The starting design was a 72-residue helical minibinder set against ribosomal RNA small subunit methyltransferase E from a Planctomycetaceae bacterium. All structures and binding effects described here were computed, and none were measured.

Target sequence: MHRFYVPQSFDADLIELTGEEAAHMLRVLRLTVGDRVSLFDGFGGEAEAEITGTQKRSARLRIRQVLPQSPSPQPAITLVTAVPKVDRFRWLVEKATELGVQRLIPVRTEHSVVHPGDGKLEKMRAASIAACKQCGRNDLLSIDDLQDWTEVLRRLSTWPKLIAHPDGTPFGDLLPQIRKESKLMIAIGPEGGLSGDEIQLARATGGEIVGLGTSILRVETAAVSMVGAIRLSAFAGSPL

Starting design: MKKLTKEEIKELEDALAQFGNPPLAYEIFKKPGENYTEEELKEIAEILYNLGYLDEEQLEYFLKLIEKIFNQ

Co-folded model of the target and the binder:
Amino acid sequence: MHRFYVPQSFDADLIELTGEEAAHMLRVLRLTVGDRVSLFDGFGGEAEAEITGTQKRSARLRIRQVLPQSPSPQPAITLVTAVPKVDRFRWLVEKATELGVQRLIPVRTEHSVVHPGDGKLEKMRAASIAACKQCGRNDLLSIDDLQDWTEVLRRLSTWPKLIAHPDGTPFGDLLPQIRKESKLMIAIGPEGGLSGDEIQLARATGGEIVGLGTSILRVETAAVSMVGAIRLSAFAGSPL
Amino acid sequence: MKKLTKEEIKELEDALAQFGNPPLAYEIFKKPGENYTEEELKEIAEILYNLGYLDEEQLEYFLKLIEKIFNQ
């Protein structure tokens, strides 16, 4: 069943789909009256609907069933990250969406080299919506405007934090503690590393400095590996 | 009016699939008996770009492929 983003309540019986979502339905996928579709509101809501009427750039949809609210995965993860080199940022946004990250905060650091403007960030928000359609996620990844590392860490100073760094505590040793948290910041510096002042601020705001092995990892690799390990450790039956 | 061959439709599908979305590429082009004008394919490309399925380089590549197929 094809999925469409509709940022509104599904309390009413009828929904009018317009704009680029309607163009996707009618012009790209060539759906017609009587076809069944899935709608998600970006806040965890989902509904099944039927196309009951079409125009050039709009469709009328009748709600057939409202599905239960999707639970958010725990811990709630905020990814604070330097922006990856060579346009890997879109890939990171897509994987963060798939892995259930709630919020992505792109940051400037002393040694960061990629600083996306508003136009690029709007494209990343569109990419996260497309990723939700693909992976079945009903809540959007929130993507902030570009911010300074120091401002973010100070503003979120009470959050449990993991800071990726080569000389940190092995990440695996921290997994039992991490699974007890309801919310978590994961912070990733640029490939050129965080400055001593940036690391000191992370420690001063309660951050745990964690190592991810002996290889030098790209920003996006470190982020996906940490989030992935946390999500997979929570997706366990009985210990082997 | 050019009617795309199965091979040309497959070429378009493969291009979209390699941009990281094989299921969407399949769903667009799987309908038997359907064919596409140059204008329809360009519209599809622009909608996919606007919705975040394609970046600017992927859009440009796909538009050039469409033009090549129709300008042979």

The binder's third helix lay along a helical stretch of the target, with Ile47 against target Ala23, His24, Arg27 and Val28. Binder Ile28 and Ile44 also met Val28, while Leu51 rested on target Glu20 and His24. On one side, binder Glu34 and Glu40 formed salt bridges with target Arg30. On the other, the backbone of binder Gly52 and Tyr53 hydrogen-bonded to target Arg90.

## Variant 1

Glu27Pro, Ile44Ala, Leu48Phe and Leu54Arg together were predicted to be very harmful, and no reliable pose emerged. Binder Glu27, in helix 2, had rested on target His2, and proline may have distorted that helix. In helix 3, alanine offered less surface to target Val28, while phenylalanine added bulk nearby. The loop edit at 54 put a positive charge near target Arg90. Any of these could have contributed.

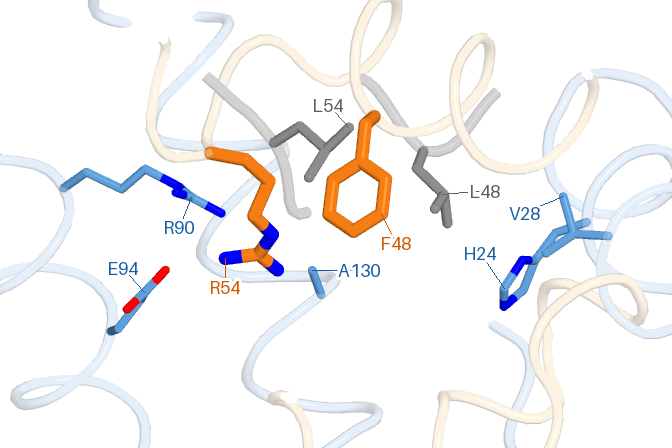
Leu54Arg and Leu48Phe laid onto the earlier pose near target His24, Val28 and Arg90, with old side chains gray, new ones orange and target residues blue. Dashes in these pictures mark polar contacts in a single prediction; the text follows the consensus of the predictions, so the two can differ.

## Variant 2

With Glu40Asp, Gln58His, Ile69Lys and Asn71Ser, the modelled interaction stayed about level, and the starting design was kept. The shorter Asp40 in helix 3 lost the salt bridge to target Arg30, and His58 in helix 4 lost the hydrogen bond to target Arg90. Positions 69 and 71 made no lasting contact. Neither bond appeared essential, although new packing of binder Glu34 on Arg30 may have compensated.

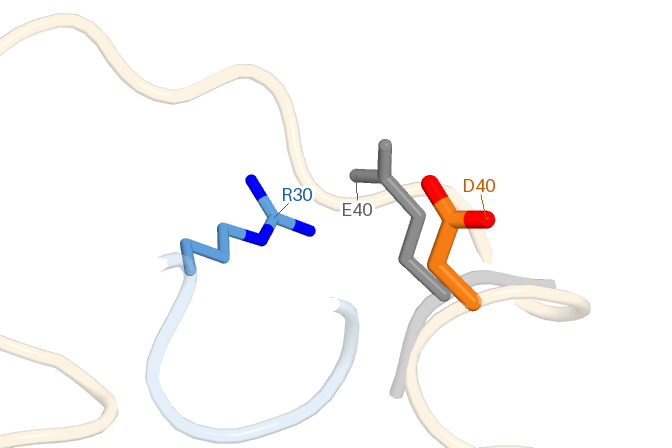
Glu40Asp beside target Arg30.

## Variant 3

The combination of Leu12Phe, Asn21Leu, Pro23Lys and Leu48Ile was predicted to bind better and became the best design so far. In helix 3, Ile48 settled against target Val28, which leucine had only grazed. Loop residue Leu21 still packed on target Gln134 but gave up asparagine's hydrogen bond. Lys23 brushed target Lys133 and Gln134, and Phe12 stayed clear of the target. Closer hydrophobic packing may have helped, but no edit was tested alone.

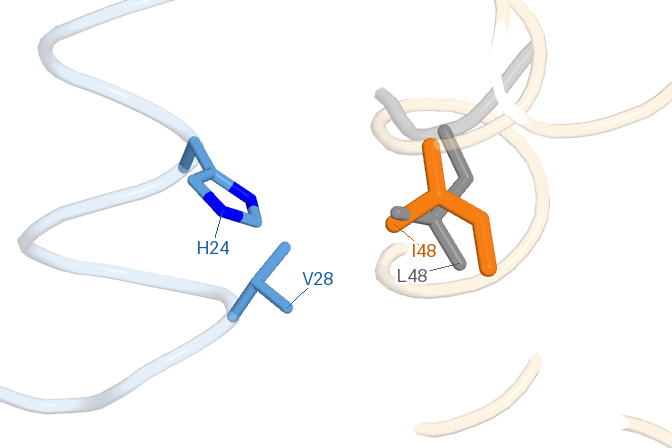
Leu48Ile beside target His24 and Val28.

## Variant 4

Lys31Arg, Ile48Leu and Leu59Lys weakened the modelled interaction and were dropped. Loop residue Arg31 kept lysine's hydrogen bond to the backbone of target Arg30. Leu48 drew back from target Val28, and binder Ile47 lost its packing on target Arg27. Position 59, in helix 4, had no lasting target contact, so any effect there was probably on the binder's own fold. The cause could not be narrowed further.

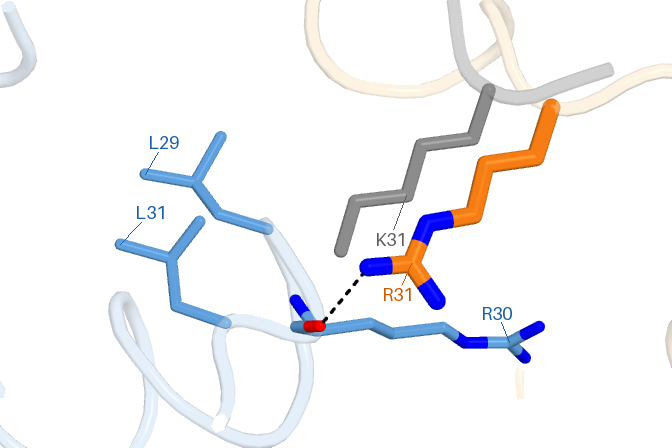
Lys31Arg beside target Leu29, Arg30 and Leu31.

## Variant 5

The pair Glu27Met and Glu34Asp was predicted to diminish binding and was not kept. In the best design so far, binder Glu27 both packed on and hydrogen-bonded to target His2, whereas methionine only packed. The shorter Asp34 in the loop no longer formed a salt bridge with target Arg30. Losing polar contacts with nothing in exchange plausibly explained the decline.

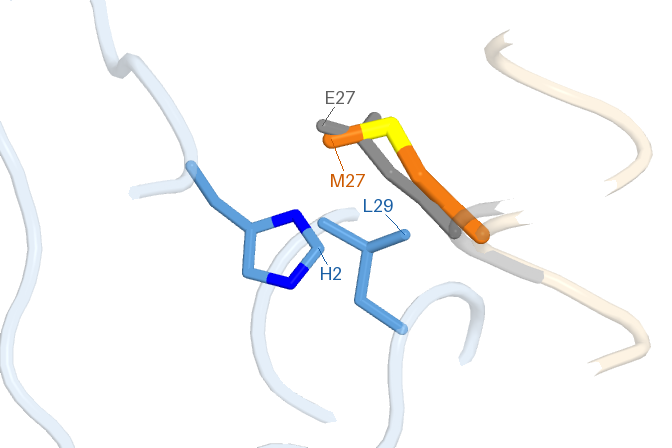
Glu27Met beside target His2 and Leu29.

## Variant 6

A variant carrying Leu24Glu, Tyr36Gln and Leu51Phe was far inferior by the score and could not be placed with confidence. Binder Leu51, in helix 3, had fitted against target Glu20 and His24, where a rigid ring may have been too large. Glu24 brought a charge to a helix 2 position bordering target His24. Gln36 removed a loop aromatic that had lain on target Arg30.

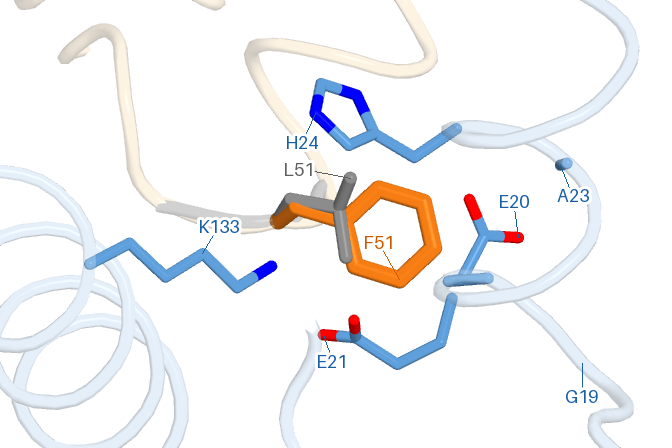
Leu51Phe laid onto the earlier pose near target Glu20, Ala23, His24 and Lys133.

## Variant 7

Glu27Pro, Glu40Ile, Ile47Leu and Asn50Lys made the modelled interaction much weaker, leaving the pose uncertain. Proline again threatened helix 2 beside target His2, and Ile40 could not form a salt bridge with target Arg30. Binder Ile47 sat at the center of the interface, where even leucine's different branching might have spoiled the fit. Lys50 could in principle have paired with target Glu20, on which asparagine had packed, but any benefit was hidden.

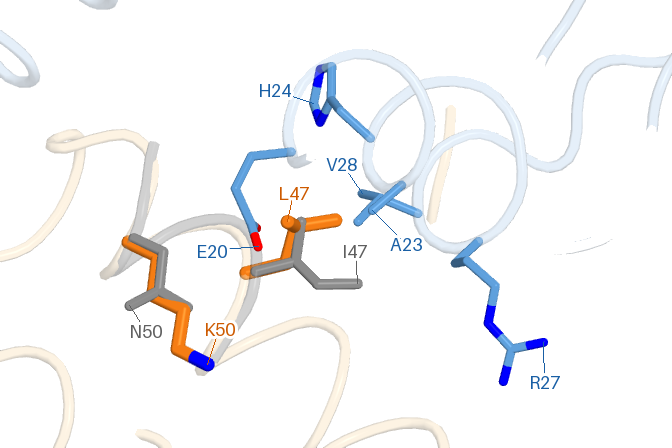
Ile47Leu and Asn50Lys laid onto the earlier pose near target Glu20, Ala23, His24, Arg27 and Val28.

## Variant 8

The neighboring edits Tyr53Phe and Leu54Glu were predicted to bind far worse, with no dependable pose. Binder Tyr53, in the loop after helix 3, had packed on target Ala130 and Gln134 while its backbone bonded to target Arg90. Phenylalanine removed only the hydroxyl. Leu54 had hardly touched Arg90, so it may instead have supported the binder's fold. That role would fit the poor outcomes with both arginine and glutamate there, though neither was isolated.

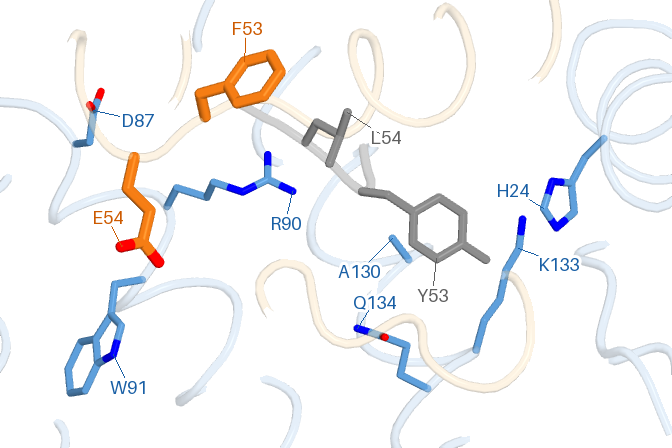
Tyr53Phe and Leu54Glu laid onto the earlier pose near target His24, Arg90, Ala130 and Gln134.

## Variant 9

Together, Leu21Ala, Glu27Leu, Lys31His and Asn50His were predicted to diminish binding sharply, and no trustworthy pose remained. Alanine offered less surface to target Gln134, and leucine could not hydrogen-bond to target His2. Histidine lacked lysine's reach toward the backbone of target Arg30, and at 50 it put a ring beside target Glu20. Small losses along the interface may have added up.

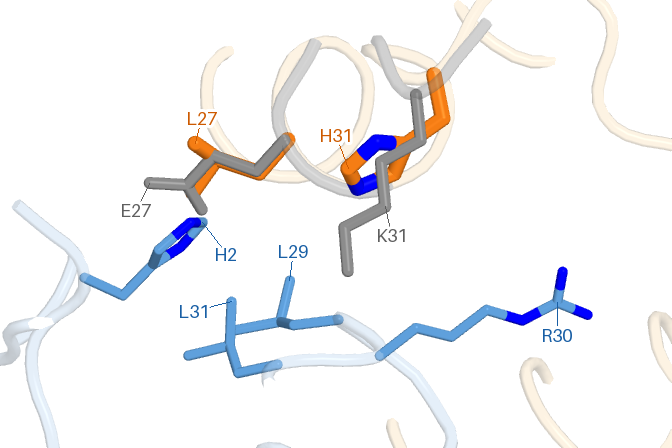
Glu27Leu and Lys31His beside target His2, Leu29, Arg30 and Leu31.

## Variant 10

Gly33Ile and Asp55Ser, both in loops, were predicted to boost binding and were carried forward. Ile33 touched target Arg30 only lightly, but the contacts around it changed. The backbone of binder Ile28 and Pro32 now hydrogen-bonded to Arg30, and Lys31 packed on it, while the Glu34 and Glu40 salt bridges disappeared. Replacing flexible glycine may have favored a loop shape that cradled the arginine. Ser55 removed a negative charge near target Asp87 and Arg90, which may also have helped.

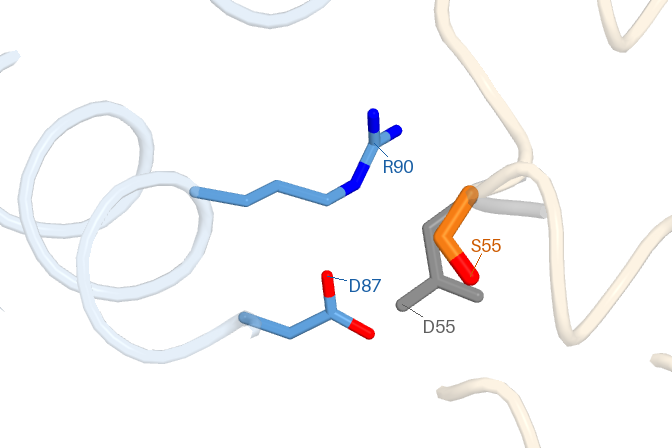
Asp55Ser beside target Asp87 and Arg90.

## Variant 11

Phe12Leu, Ile33Pro, Ile48Ala and Ser55Asp were predicted to be strongly harmful and gave no reliable pose. Positions 12 and 55 returned to starting residues that had been compatible with docking, which cast more suspicion on the other edits. Proline could have bent the loop away from target Arg30. Alanine at 48 may have left a cavity beside target Val28, where both leucine and isoleucine had fitted.

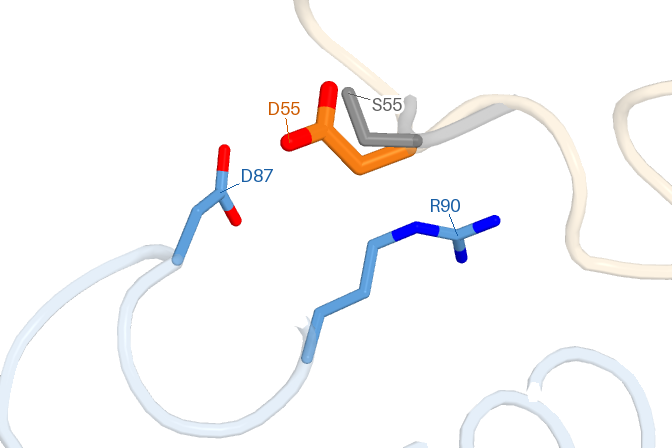
Ser55Asp laid onto the earlier pose near target Asp87 and Arg90.

## Variant 12

With Gln18Ser, Ile48Leu and Tyr61Lys, the modelled interaction grew stronger, making this the best design so far. Positions 18 and 61, in helices 1 and 4, had no steady target contact before or after. Leu48 only skimmed target His24 and Val28, so isoleucine's closer packing was evidently not required. Elsewhere, binder Ser55 packed on target Arg90, and binder Glu57 no longer sat close to the like-charged target Asp87. The gain may therefore have been indirect.

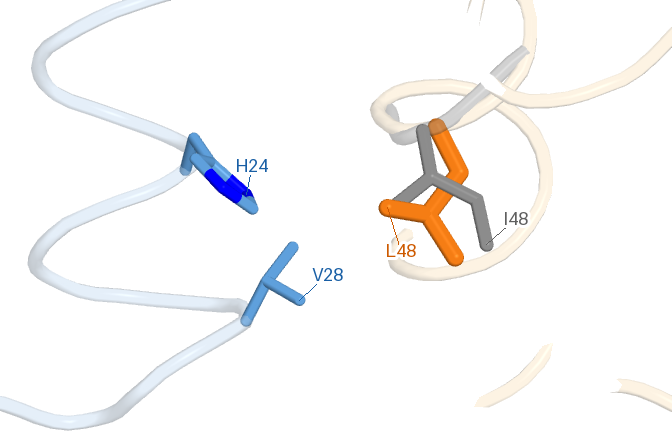
Ile48Leu beside target His24 and Val28.

## Variant 13

The variant with Phe29Tyr, Ile44Val and Tyr49Glu was predicted to bind far worse and adopted a different pose. Binder Phe29 had brushed target Arg30, Ile44 had packed on target Val28, and Tyr49 had both packed on and hydrogen-bonded to target Lys123. None of the replacements kept a steady contact. Glutamate's charge complemented the lysine on paper, but losing the ring and shortening residue 44 may have loosened helix 3.

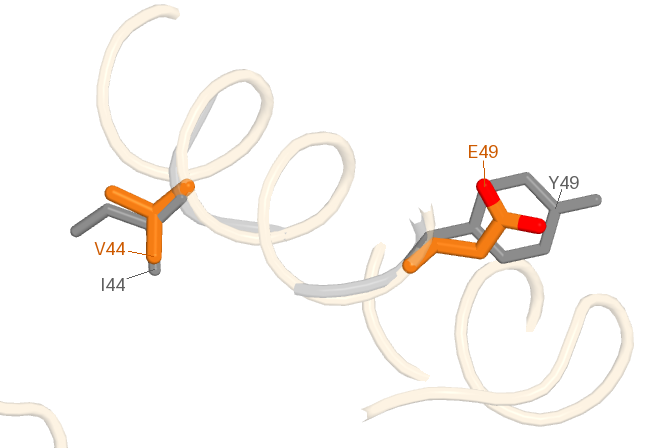
Ile44Val and Tyr49Glu with the earlier binder laid onto the new pose, where no target residue is near enough to draw.

## Variant 14

Lys31Leu, Asn50His, Leu51Ile and Gly52Glu greatly weakened the modelled interaction, and the pose became uncertain. Leucine could not reproduce lysine's hydrogen bonds to the backbone of target Leu29 and Arg30. The edits at 50 and 51 reshaped the end of helix 3 against target Glu20 and His24. Binder Gly52, whose backbone bonded to target Arg90, may have made a turn that left no room for a side chain.

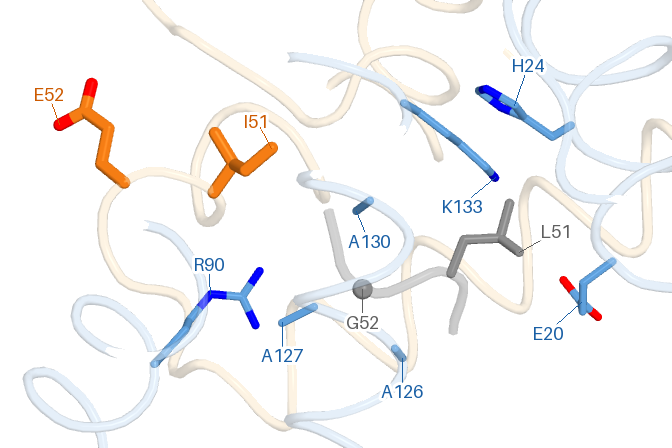
Gly52Glu and Leu51Ile laid onto the earlier pose near target Glu20, His24, Arg90 and Ala130.

## Variant 15

Leu21Tyr, Ile33Gly and Ser55Asp produced a design that was far inferior by the score. Tyr21 gained hydrogen bonds to target Arg90 and Glu94 and packed on Gln134, but binder Tyr53 lost its hydrogen bond to target His24, and Asp55 barely reached Arg90. With glycine back at 33, the Glu34 and Glu40 salt bridges to target Arg30 returned, and the backbone bonds from Ile28 and Pro32 vanished. This mirrored variant 10 and suggested that the backbone grip was the more favorable arrangement.

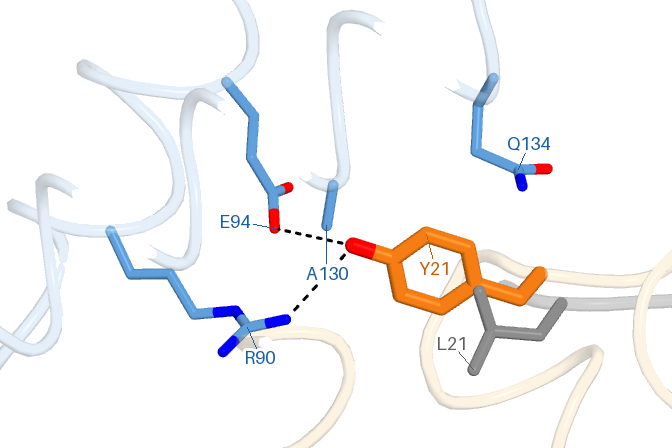
Leu21Tyr beside target Arg90, Glu94, Ala130 and Gln134.

## Variant 16

Leu21His, Glu27Ala, Lys31Arg and Tyr49Gln were predicted to diminish binding greatly. His21 gained a hydrogen bond to target Gln134, but Ala27 scarcely touched target His2, Arg31 left target Leu29 and Arg30, and Gln49 lost target Lys123. The bond from binder Pro32 to Arg30 also went, as did the salt bridge from binder Glu43 to target Arg57. These scattered losses probably outweighed the gain.

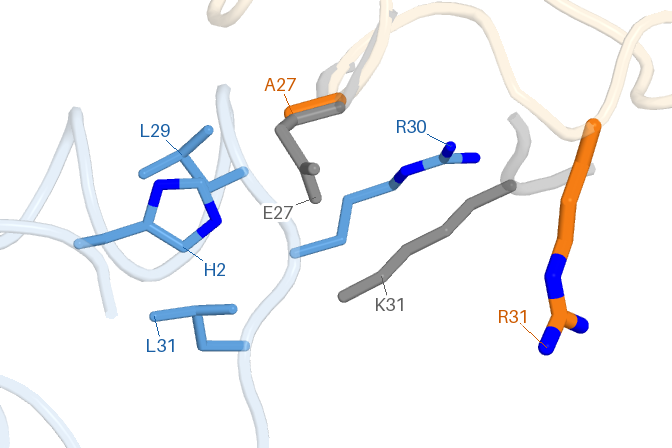
Lys31Arg and Glu27Ala beside target His2, Leu29, Arg30 and Leu31.

## The final design

Variant 12 was the best overall, with a confidently modelled interface and far better predicted binding than the start. It carried Leu12Phe, Gln18Ser, Asn21Leu, Pro23Lys, Gly33Ile, Asp55Ser and Tyr61Lys.

Final sequence: MKKLTKEEIKEFEDALASFGLPKLAYEIFKKPIENYTEEELKEIAEILYNLGYLSEEQLEKFLKLIEKIFNQ

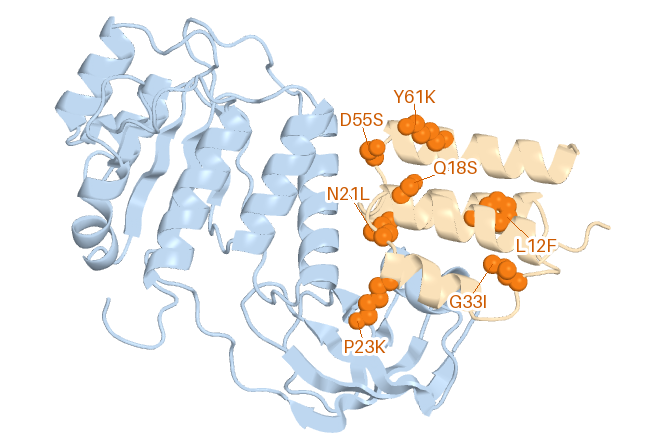
The final complex, with the target pale blue, the binder pale orange and side chains that differ from the start as orange spheres.

## What the predictions favor

Because edits always came in groups, preferences at single positions remain inferences. The predictions favored an aliphatic core of binder Ile28, Ile44, Ile47 and Leu51 over the target helix bearing His24 and Val28, with either leucine or isoleucine at 48. At target Arg30, they preferred backbone hydrogen bonds, supported by binder Lys31 and Ile33, to salt bridges. Near target Arg90, they favored binder Gly52, Tyr53, a hydrophobic residue at 54 and a small neutral one at 55. Around the rim, the best design kept Glu27 on target His2, Glu43 paired with target Arg27 and Arg57, Asn50 on target Glu20, and Tyr49 on target Lys123.

The edits to approach cautiously were those found only in poorer variants: proline at 27 or 33, any replacement of Glu27, Lys31 or Tyr49, smaller or reshaped core side chains, and charge at 52 or 54. Extra hydrogen bonds from position 21 did not rescue predicted binding when the grip on target Arg30 loosened.